The target is a fungal Plectin/eS10 N-terminal domain-containing protein.

Target sequence: MLIPKEDRKKIHQYLFQEGVVVAKKDFNQPKHEEIDTRNLFVIKALQSLTSKGFVKTQFSWQYYYYTLTDEGIEHLREDLNIPEGILPVTRLQKAAPERQQNRGPRRAGAPQGEGYRRRAPRD

Starting minibinder sequence: GKKLSKKEKEKMVAAARPILQQVAEQFRDYRSSPSVKRALRKIAKPFIKAGKGSPELKEALLRIIRELLRN

Modelled complex:
Amino acid sequence: MLIPKEDRKKIHQYLFQEGVVVAKKDFNQPKHEEIDTRNLFVIKALQSLTSKGFVKTQFSWQYYYYTLTDEGIEHLREDLNIPEGILPVTRLQKAAPERQQNRGPRRAGAPQGEGYRRRAPRD
Amino acid sequence: GKKLSKKEKEKMVAAARPILQQVAEQFRDYRSSPSVKRALRKIAKPFIKAGKGSPELKEALLRIIRELLRN
């Protein structure tokens, strides 16, 4: 099946940005719920990426769950001409504030006046 | 909609859990990111819809997400 270049780009951009796509197995659904293209195009494009090792597919209860792999990130980066420093939002190093939303962690501490990293579960 | 039986709710939770686990493992170094929580909720949404909006099913799935993202 031929997918128009514009629609394929929408699908690839969404997958790179979000890291996950969920699609209902419903070939009569005219549009995907979050990507502005035909649902069938989403399923077929991601099936192709899955066969190449760029996406992992799981299926349950009439839905496909597609997750972009590390190899898939680099493939889409090249395909979309995305600069090396740009990462999917699911891979951004946004600091997790240590639960000190009011600052007041009772743990050990003190009033949390630290604008620094807390634990080191960042890469 | 019709009410789901307890068994049907349990079956849906059991089907969702491994998918949520795999995705949480994929992003394990970034699980404090709000975007990862959003991705997991995106996965849970079809199960909640198939469950006819059952509050018990929704809460069970959100609890799994919270546990997977703990710390």

All structures and changes in binding described here are computational predictions, unconfirmed by measurement.

## Round 1: Lys42→Arg

Lys42→Arg, in the binder's second helix, leaves predicted affinity about the same. Both side chains form salt bridges with target Glu18 and Glu34, hydrogen-bond to Tyr14 and rest against Val22, so either cation seems to suit this acidic patch. The starting design remains the running best.

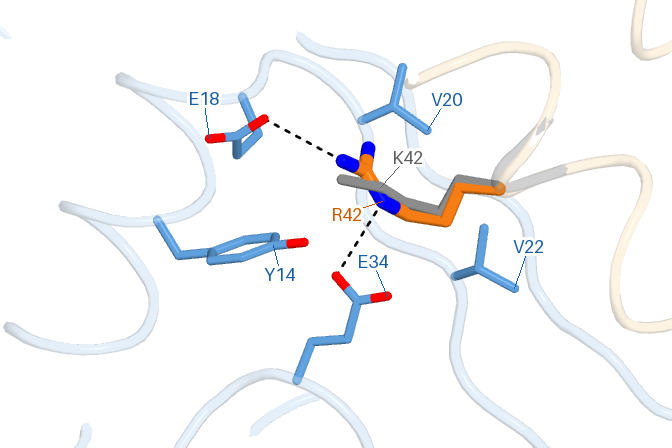
Lys42→Arg, with the old side chain in gray, the new in orange, and target residues including Tyr14, Glu18 and Glu34 in blue. These views use one predicted model apiece and draw its polar contacts as dashes; some don't hold up in repeat predictions, and the text doesn't count them.

## Round 2: Gln26→Arg

Gln26→Arg, in the first helix, is expected to enhance affinity. Glutamine touches target Thr67 and hydrogen-bonds to the Leu68 backbone, while arginine lies against Thr67 and Thr69. Positive charge near target Asp70 may help, although no salt bridge appears here. Arg26 is carried forward.

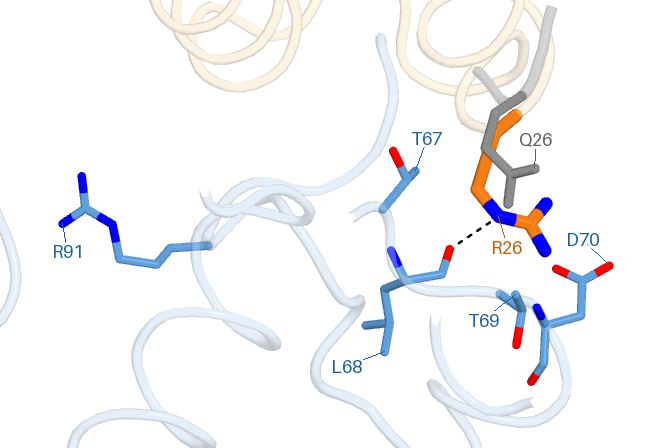
Gln26→Arg beside target Thr67, Leu68, Thr69 and Asp70.

## Round 3: Arg26→Asp

With Arg26→Asp, predicted affinity is much lower. Aspartate gives up target Thr67 and Thr69 for a salt bridge with Lys56. The lost packing, and an acid in the neighbourhood of target Asp70, may outweigh that bridge. Arg26 stays.

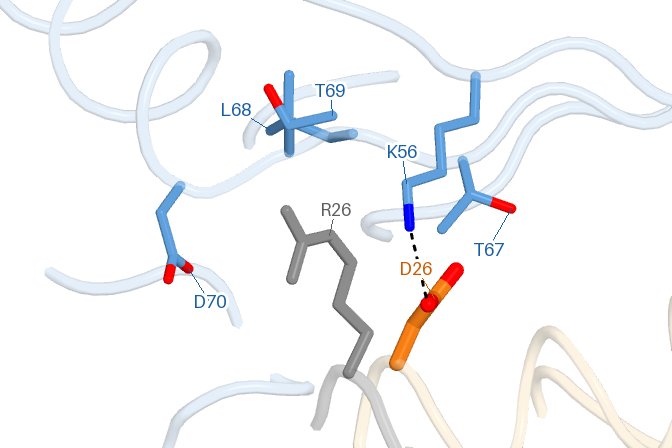
Arg26→Asp beside target Lys56, Thr67, Thr69 and Asp70.

## Round 4: Arg31→Tyr

Arg31→Tyr, in the loop between the binding helices, comes out ahead in the prediction. Arginine has no stable partner, whereas tyrosine hydrogen-bonds to the target's Phe16 backbone and lies against Glu18 and Gly19. Glycine's lack of a side chain probably leaves room for the ring. The binder shifts, bringing its Phe27 against target Val20, and this becomes the running best.

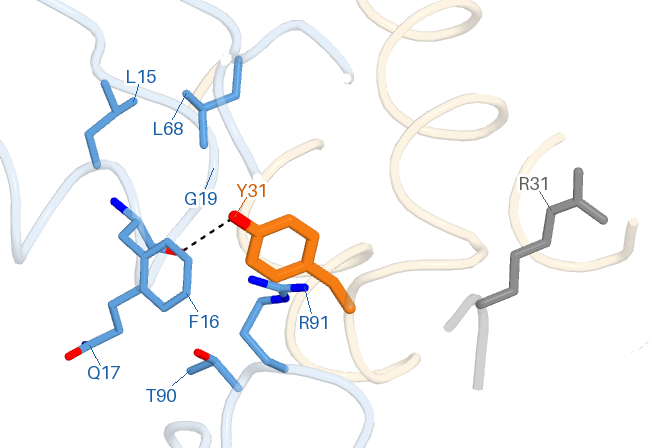
Arg31→Tyr near target Phe16 and Gly19, with the old binder overlaid on the new pose.

## Round 5: Tyr31→Asp

Tyr31→Asp is expected to reduce affinity sharply. Tyrosine's backbone hydrogen bond and packing disappear, and the binder moves. Aspartate finds no lasting contact, presumably lacking the ring's reach and surface. Tyr31 is retained.

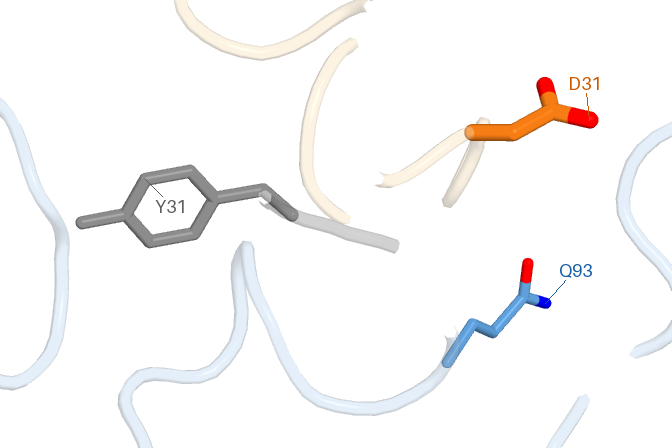
Tyr31→Asp with target Gln93, the old binder overlaid on the new pose.

## Round 6: Lys42→Arg

Lys42→Arg, now alongside Arg26 and Tyr31, comes out level in the prediction. Arginine keeps the salt bridges to target Glu18 and Glu34 and adds contacts with Tyr14 and Val22, without evident benefit. The running best keeps lysine.

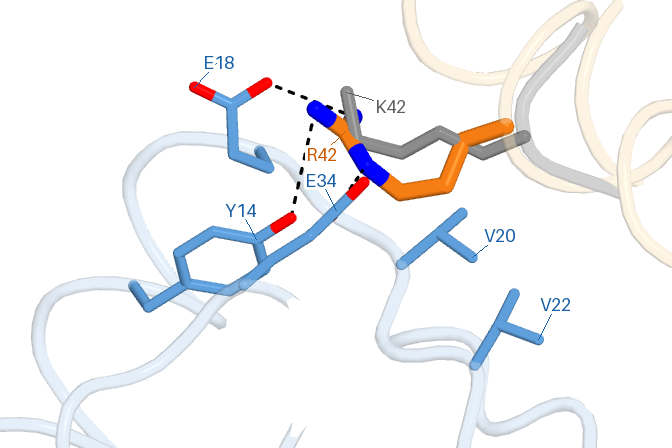
Lys42→Arg among target Tyr14, Glu18, Val22 and Glu34.

## Round 7: Arg26→Leu

Arg26→Leu underperforms in silico. In the running best, arginine now forms a salt bridge with target Asp70 and a hydrogen bond to the Leu68 backbone. Leucine instead meets target Thr67 and Thr90 as the binder shifts, and this packing seems a poor replacement for the polar bonds. Arg26 stays.

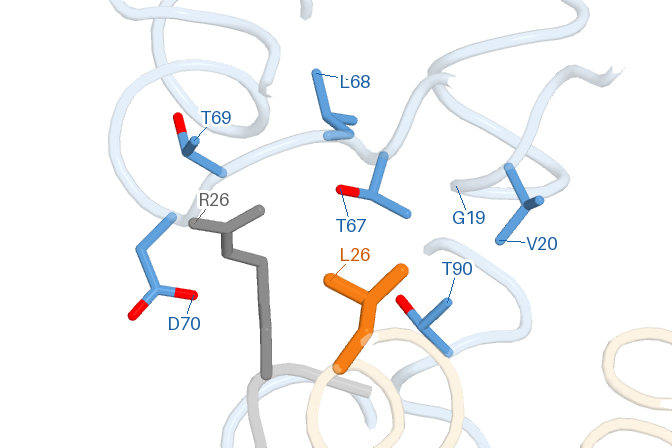
Arg26→Leu near target Thr67, Leu68, Asp70 and Thr90.

## Round 8: Ala15→Glu/Arg26→Gln/Asp29→Asn/Tyr30→Trp

Predicted affinity is essentially unchanged by Ala15→Glu/Arg26→Gln/Asp29→Asn/Tyr30→Trp. Binder Glu15 replaces packing against target Trp61 with hydrogen bonds to Ser60 and Trp61. Binder Gln26 loses the bridge to target Asp70, Trp30 gains a hydrogen bond to that acid, and Asn29 only grazes the target. Gains and losses may cancel, and none of the substitutions is kept.

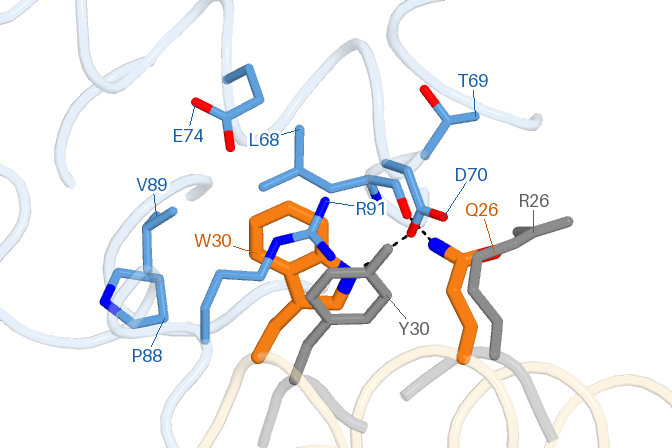
Tyr30→Trp and Arg26→Gln near target Leu68, Asp70, Glu74 and Arg91.

## Round 9: Met12→Val/Ala15→Leu/Ile19→His/Phe47→Ile

Met12→Val/Ala15→Leu/Ile19→His/Phe47→Ile falls far behind in the prediction and is discarded. The original residues cover target Gln58, Ser60, Trp61 and Tyr65, but the variant cannot be placed reliably. Disturbed packing on this aromatic surface is a plausible cause, though no single substitution can be blamed.

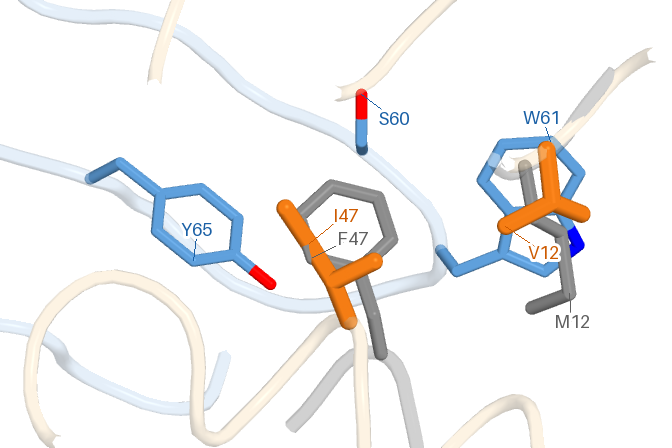
Phe47→Ile and Met12→Val overlaid on the earlier pose, beside target Ser60, Trp61 and Tyr65.

## Round 10: Ala39→Leu

The Ala39→Leu variant is expected to be a weaker binder. Both residues touch target Val20 from the second helix, but with leucine the binder shifts and its Tyr30 leaves target Asp70 and Ile73. The extra bulk may crowd a close fit, and Ala39 stays.

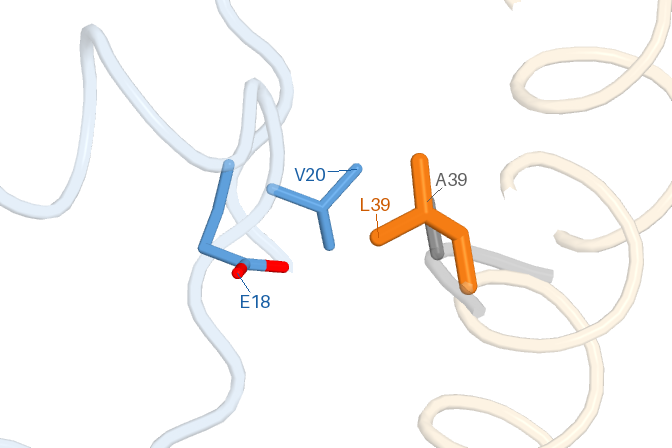
Ala39→Leu beside target Glu18 and Val20.

## Round 11: Tyr30→Glu

Tyr30→Glu lowers predicted affinity and is dropped. This loop tyrosine rests on target Asp70, Ile73 and Arg91, while glutamate pairs with Arg91 and makes backbone hydrogen bonds there and at Leu92. The cost may lie in the lost packing and in salt bridges broken elsewhere, including that from binder Arg26 to target Asp70.

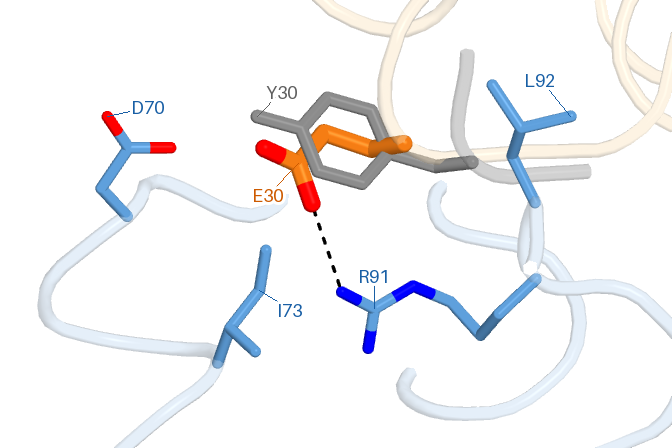
Tyr30→Glu among target Asp70, Ile73, Arg91 and Leu92.

## Round 12: Gln22→Glu

Gln22→Glu, in the first helix, makes little difference to predicted affinity. Hydrogen bonds to target Lys56 and Thr67 give way to a salt bridge with Lys56, apparently an even trade. Gln22 remains.

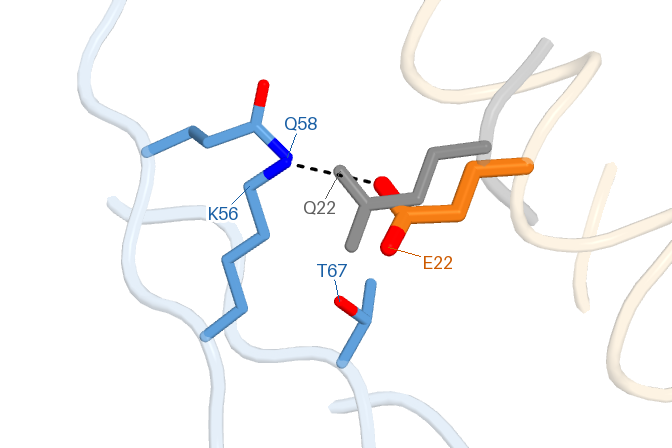
Gln22→Glu beside target Lys56, Gln58 and Thr67.

## Round 13: Lys11→Glu/Pro18→Ala/Arg26→Glu/Tyr31→Met

Lys11→Glu/Pro18→Ala/Arg26→Glu/Tyr31→Met is expected to reduce affinity. Binder position 11 loses target Trp61, position 31 loses its hold, and position 18 stays out of contact. In the shifted pose, binder Glu26 pairs with target Lys56 but sits near the like charge of Asp70. Repulsion and lost contacts could both contribute, and the running best stands.

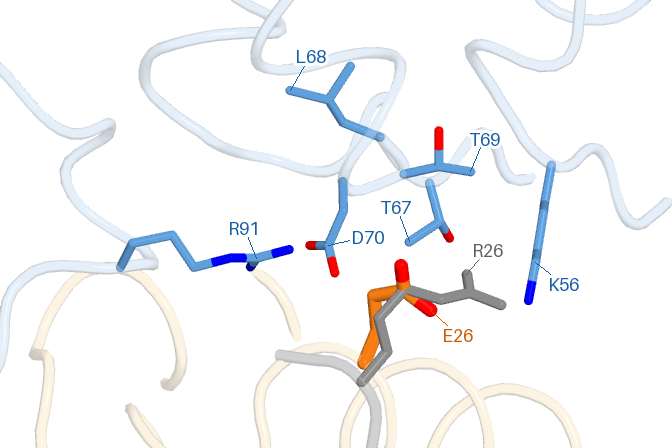
Arg26→Glu near target Lys56, Thr67 and Asp70.

## Round 14: Asp29→Gly

Asp29→Gly roughly ties with the running best in silico and is not adopted. Aspartate has no steady partner and glycine merely brushes target Arg91, suggesting a peripheral loop position. Binder Arg26 loses its bridge to target Asp70 at no apparent cost.

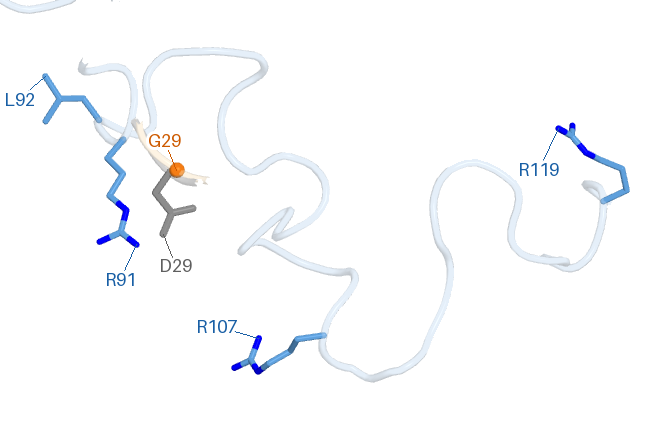
Asp29→Gly with target Arg91 and Leu92.

## Round 15: Arg26→Leu/Ala39→Arg/Pro46→Ser/Asn71→Leu

Predicted affinity is far lower for Arg26→Leu/Ala39→Arg/Pro46→Ser/Asn71→Leu, which is set aside. No dependable pose emerges to explain the result. Leu26 already underperforms alone in silico, Arg39 may crowd target Val20, and Ser46 may sacrifice proline's packing against target Val22, Tyr63 and Tyr65.

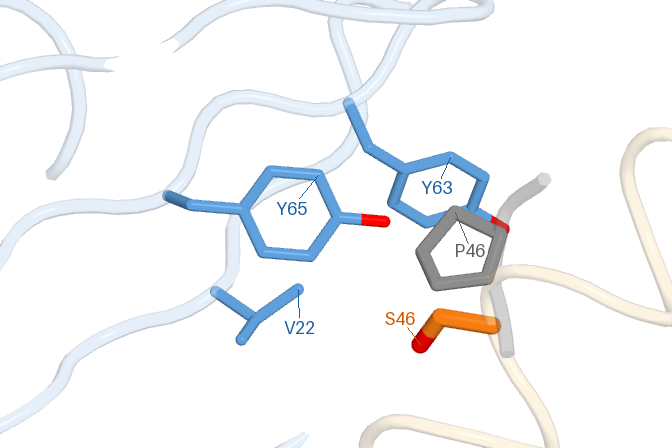
Pro46→Ser beside target Val22, Tyr63 and Tyr65.

## Round 16: Arg28→Glu

Arg28→Glu, at the end of the first helix, comes out behind in the prediction. It exchanges a like-charge encounter with target Arg122 for a salt bridge to Arg91, which looks favorable locally. However, the binder moves and loses packing elsewhere, including that of its Phe27 on target Gly19, possibly a greater cost. Arg28 stays.

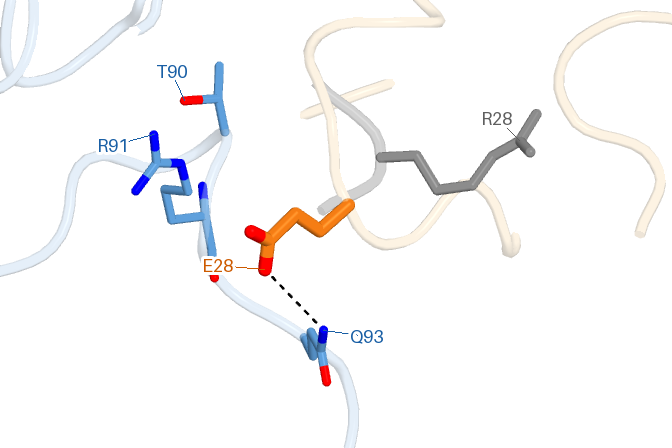
Arg28→Glu near target Thr90, Arg91 and Gln93, with the old binder overlaid on the new pose.

## Round 17: Val23→Arg/Tyr30→Phe/Arg38→Tyr/Lys49→Leu

Val23→Arg/Tyr30→Phe/Arg38→Tyr/Lys49→Leu underperforms badly in silico and is not kept. Its placement is uncertain, so the cause is too. A long cation replaces the valine nestled against target Val20 and Thr67, and binder Tyr38 cannot reproduce arginine's salt bridge to target Glu18. Either could matter.

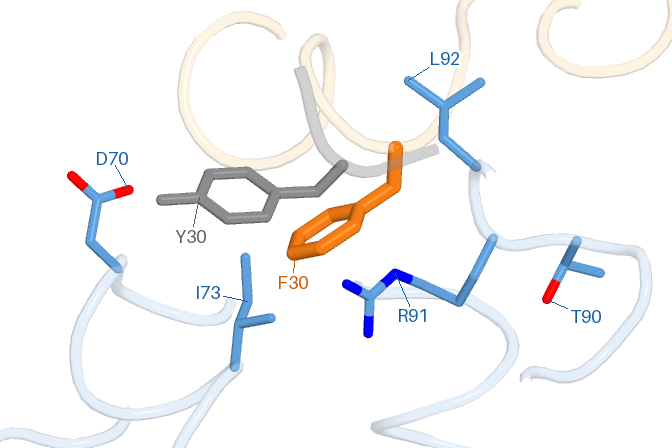
Tyr30→Phe overlaid on the earlier pose, near target Asp70, Ile73 and Arg91.

## Round 18: Val23→Leu/Arg26→Asn/Pro46→Ile/Asn71→Gln

The Val23→Leu/Arg26→Asn/Pro46→Ile/Asn71→Gln variant is expected to be a much weaker binder, leaving the running best in place. There is no trustworthy model of its contacts. Larger side chains at binder positions 23 and 46 might fit poorly against the target's strands, but their effects are not isolated.

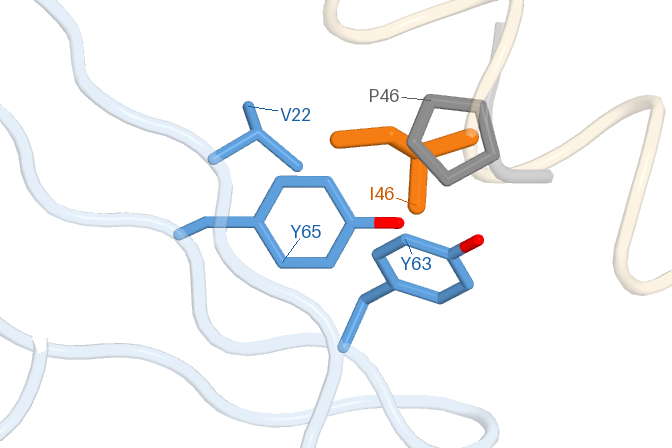
Pro46→Ile overlaid on the earlier pose, beside target Val22, Tyr63 and Tyr65.

## Round 19: Glu8→Lys/Ala15→Asp/Tyr30→Arg/Lys42→Arg

Glu8→Lys/Ala15→Asp/Tyr30→Arg/Lys42→Arg outperforms the running best in silico and replaces it. Binder Lys8 newly reaches target Trp61, to which Asp15 adds a hydrogen bond. Binder Arg30 keeps tyrosine's contact with target Ile73, bonds to the Val89 backbone and takes over the Asp70 salt bridge from binder Arg26. Binder Arg42 gains target Tyr14 and Val22, but was neutral alone. The benefit therefore probably involves the other substitutions, whose shares cannot be separated.

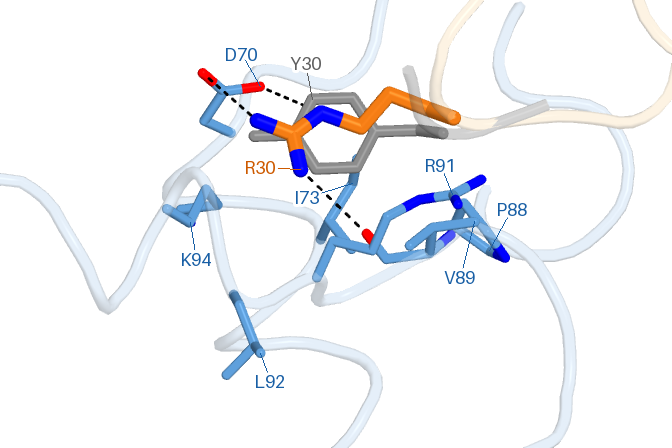
Tyr30→Arg among target Asp70, Ile73, Val89 and Arg91.

## What the predictions favor

The best design overall comes from round 19 and carries Glu8→Lys/Ala15→Asp/Gln26→Arg/Tyr30→Arg/Arg31→Tyr/Lys42→Arg. Its predicted affinity is much higher than the starting design's, and its interface is modelled with confidence.

Final sequence: GKKLSKKKKEKMVADARPILQQVAERFRDRYSSPSVKRALRRIAKPFIKAGKGSPELKEALLRIIRELLRN

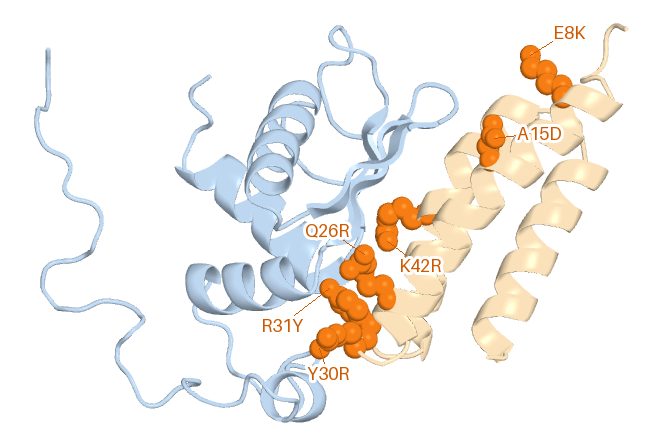
The final complex, with the target in pale blue, the binder in pale orange and side chains that differ from the start as orange spheres.

The predictions favor a close-fitting nonpolar core. Binder Ile19, Val23, Phe27, Ala39, Ile43, Pro46 and Phe47 cover the target's strands around Val20, Tyr65 and Thr67. Beside them, binder positions 8, 11, 12 and 15 surround target Trp61, and Gln22 supplies hydrogen bonds. Most of these positions were not tested singly.

At the rim, the predictions favor tyrosine at binder position 31, lying over target Gly19 and bonding to the backbone. They also favor cations facing the target's acids: Arg38 and either lysine or arginine at 42 for the Glu18/Glu34 patch, and arginine near Asp70. Binder Arg26 helps when introduced alone, although Arg30 holds that salt bridge in the final model.

The predictions argue against acids at binder positions 26, 28, 30 and 31, leucine at 26, extra bulk at 39, and changing several core residues at once. A new salt bridge is not enough to raise predicted affinity when it comes at the expense of the surrounding fit.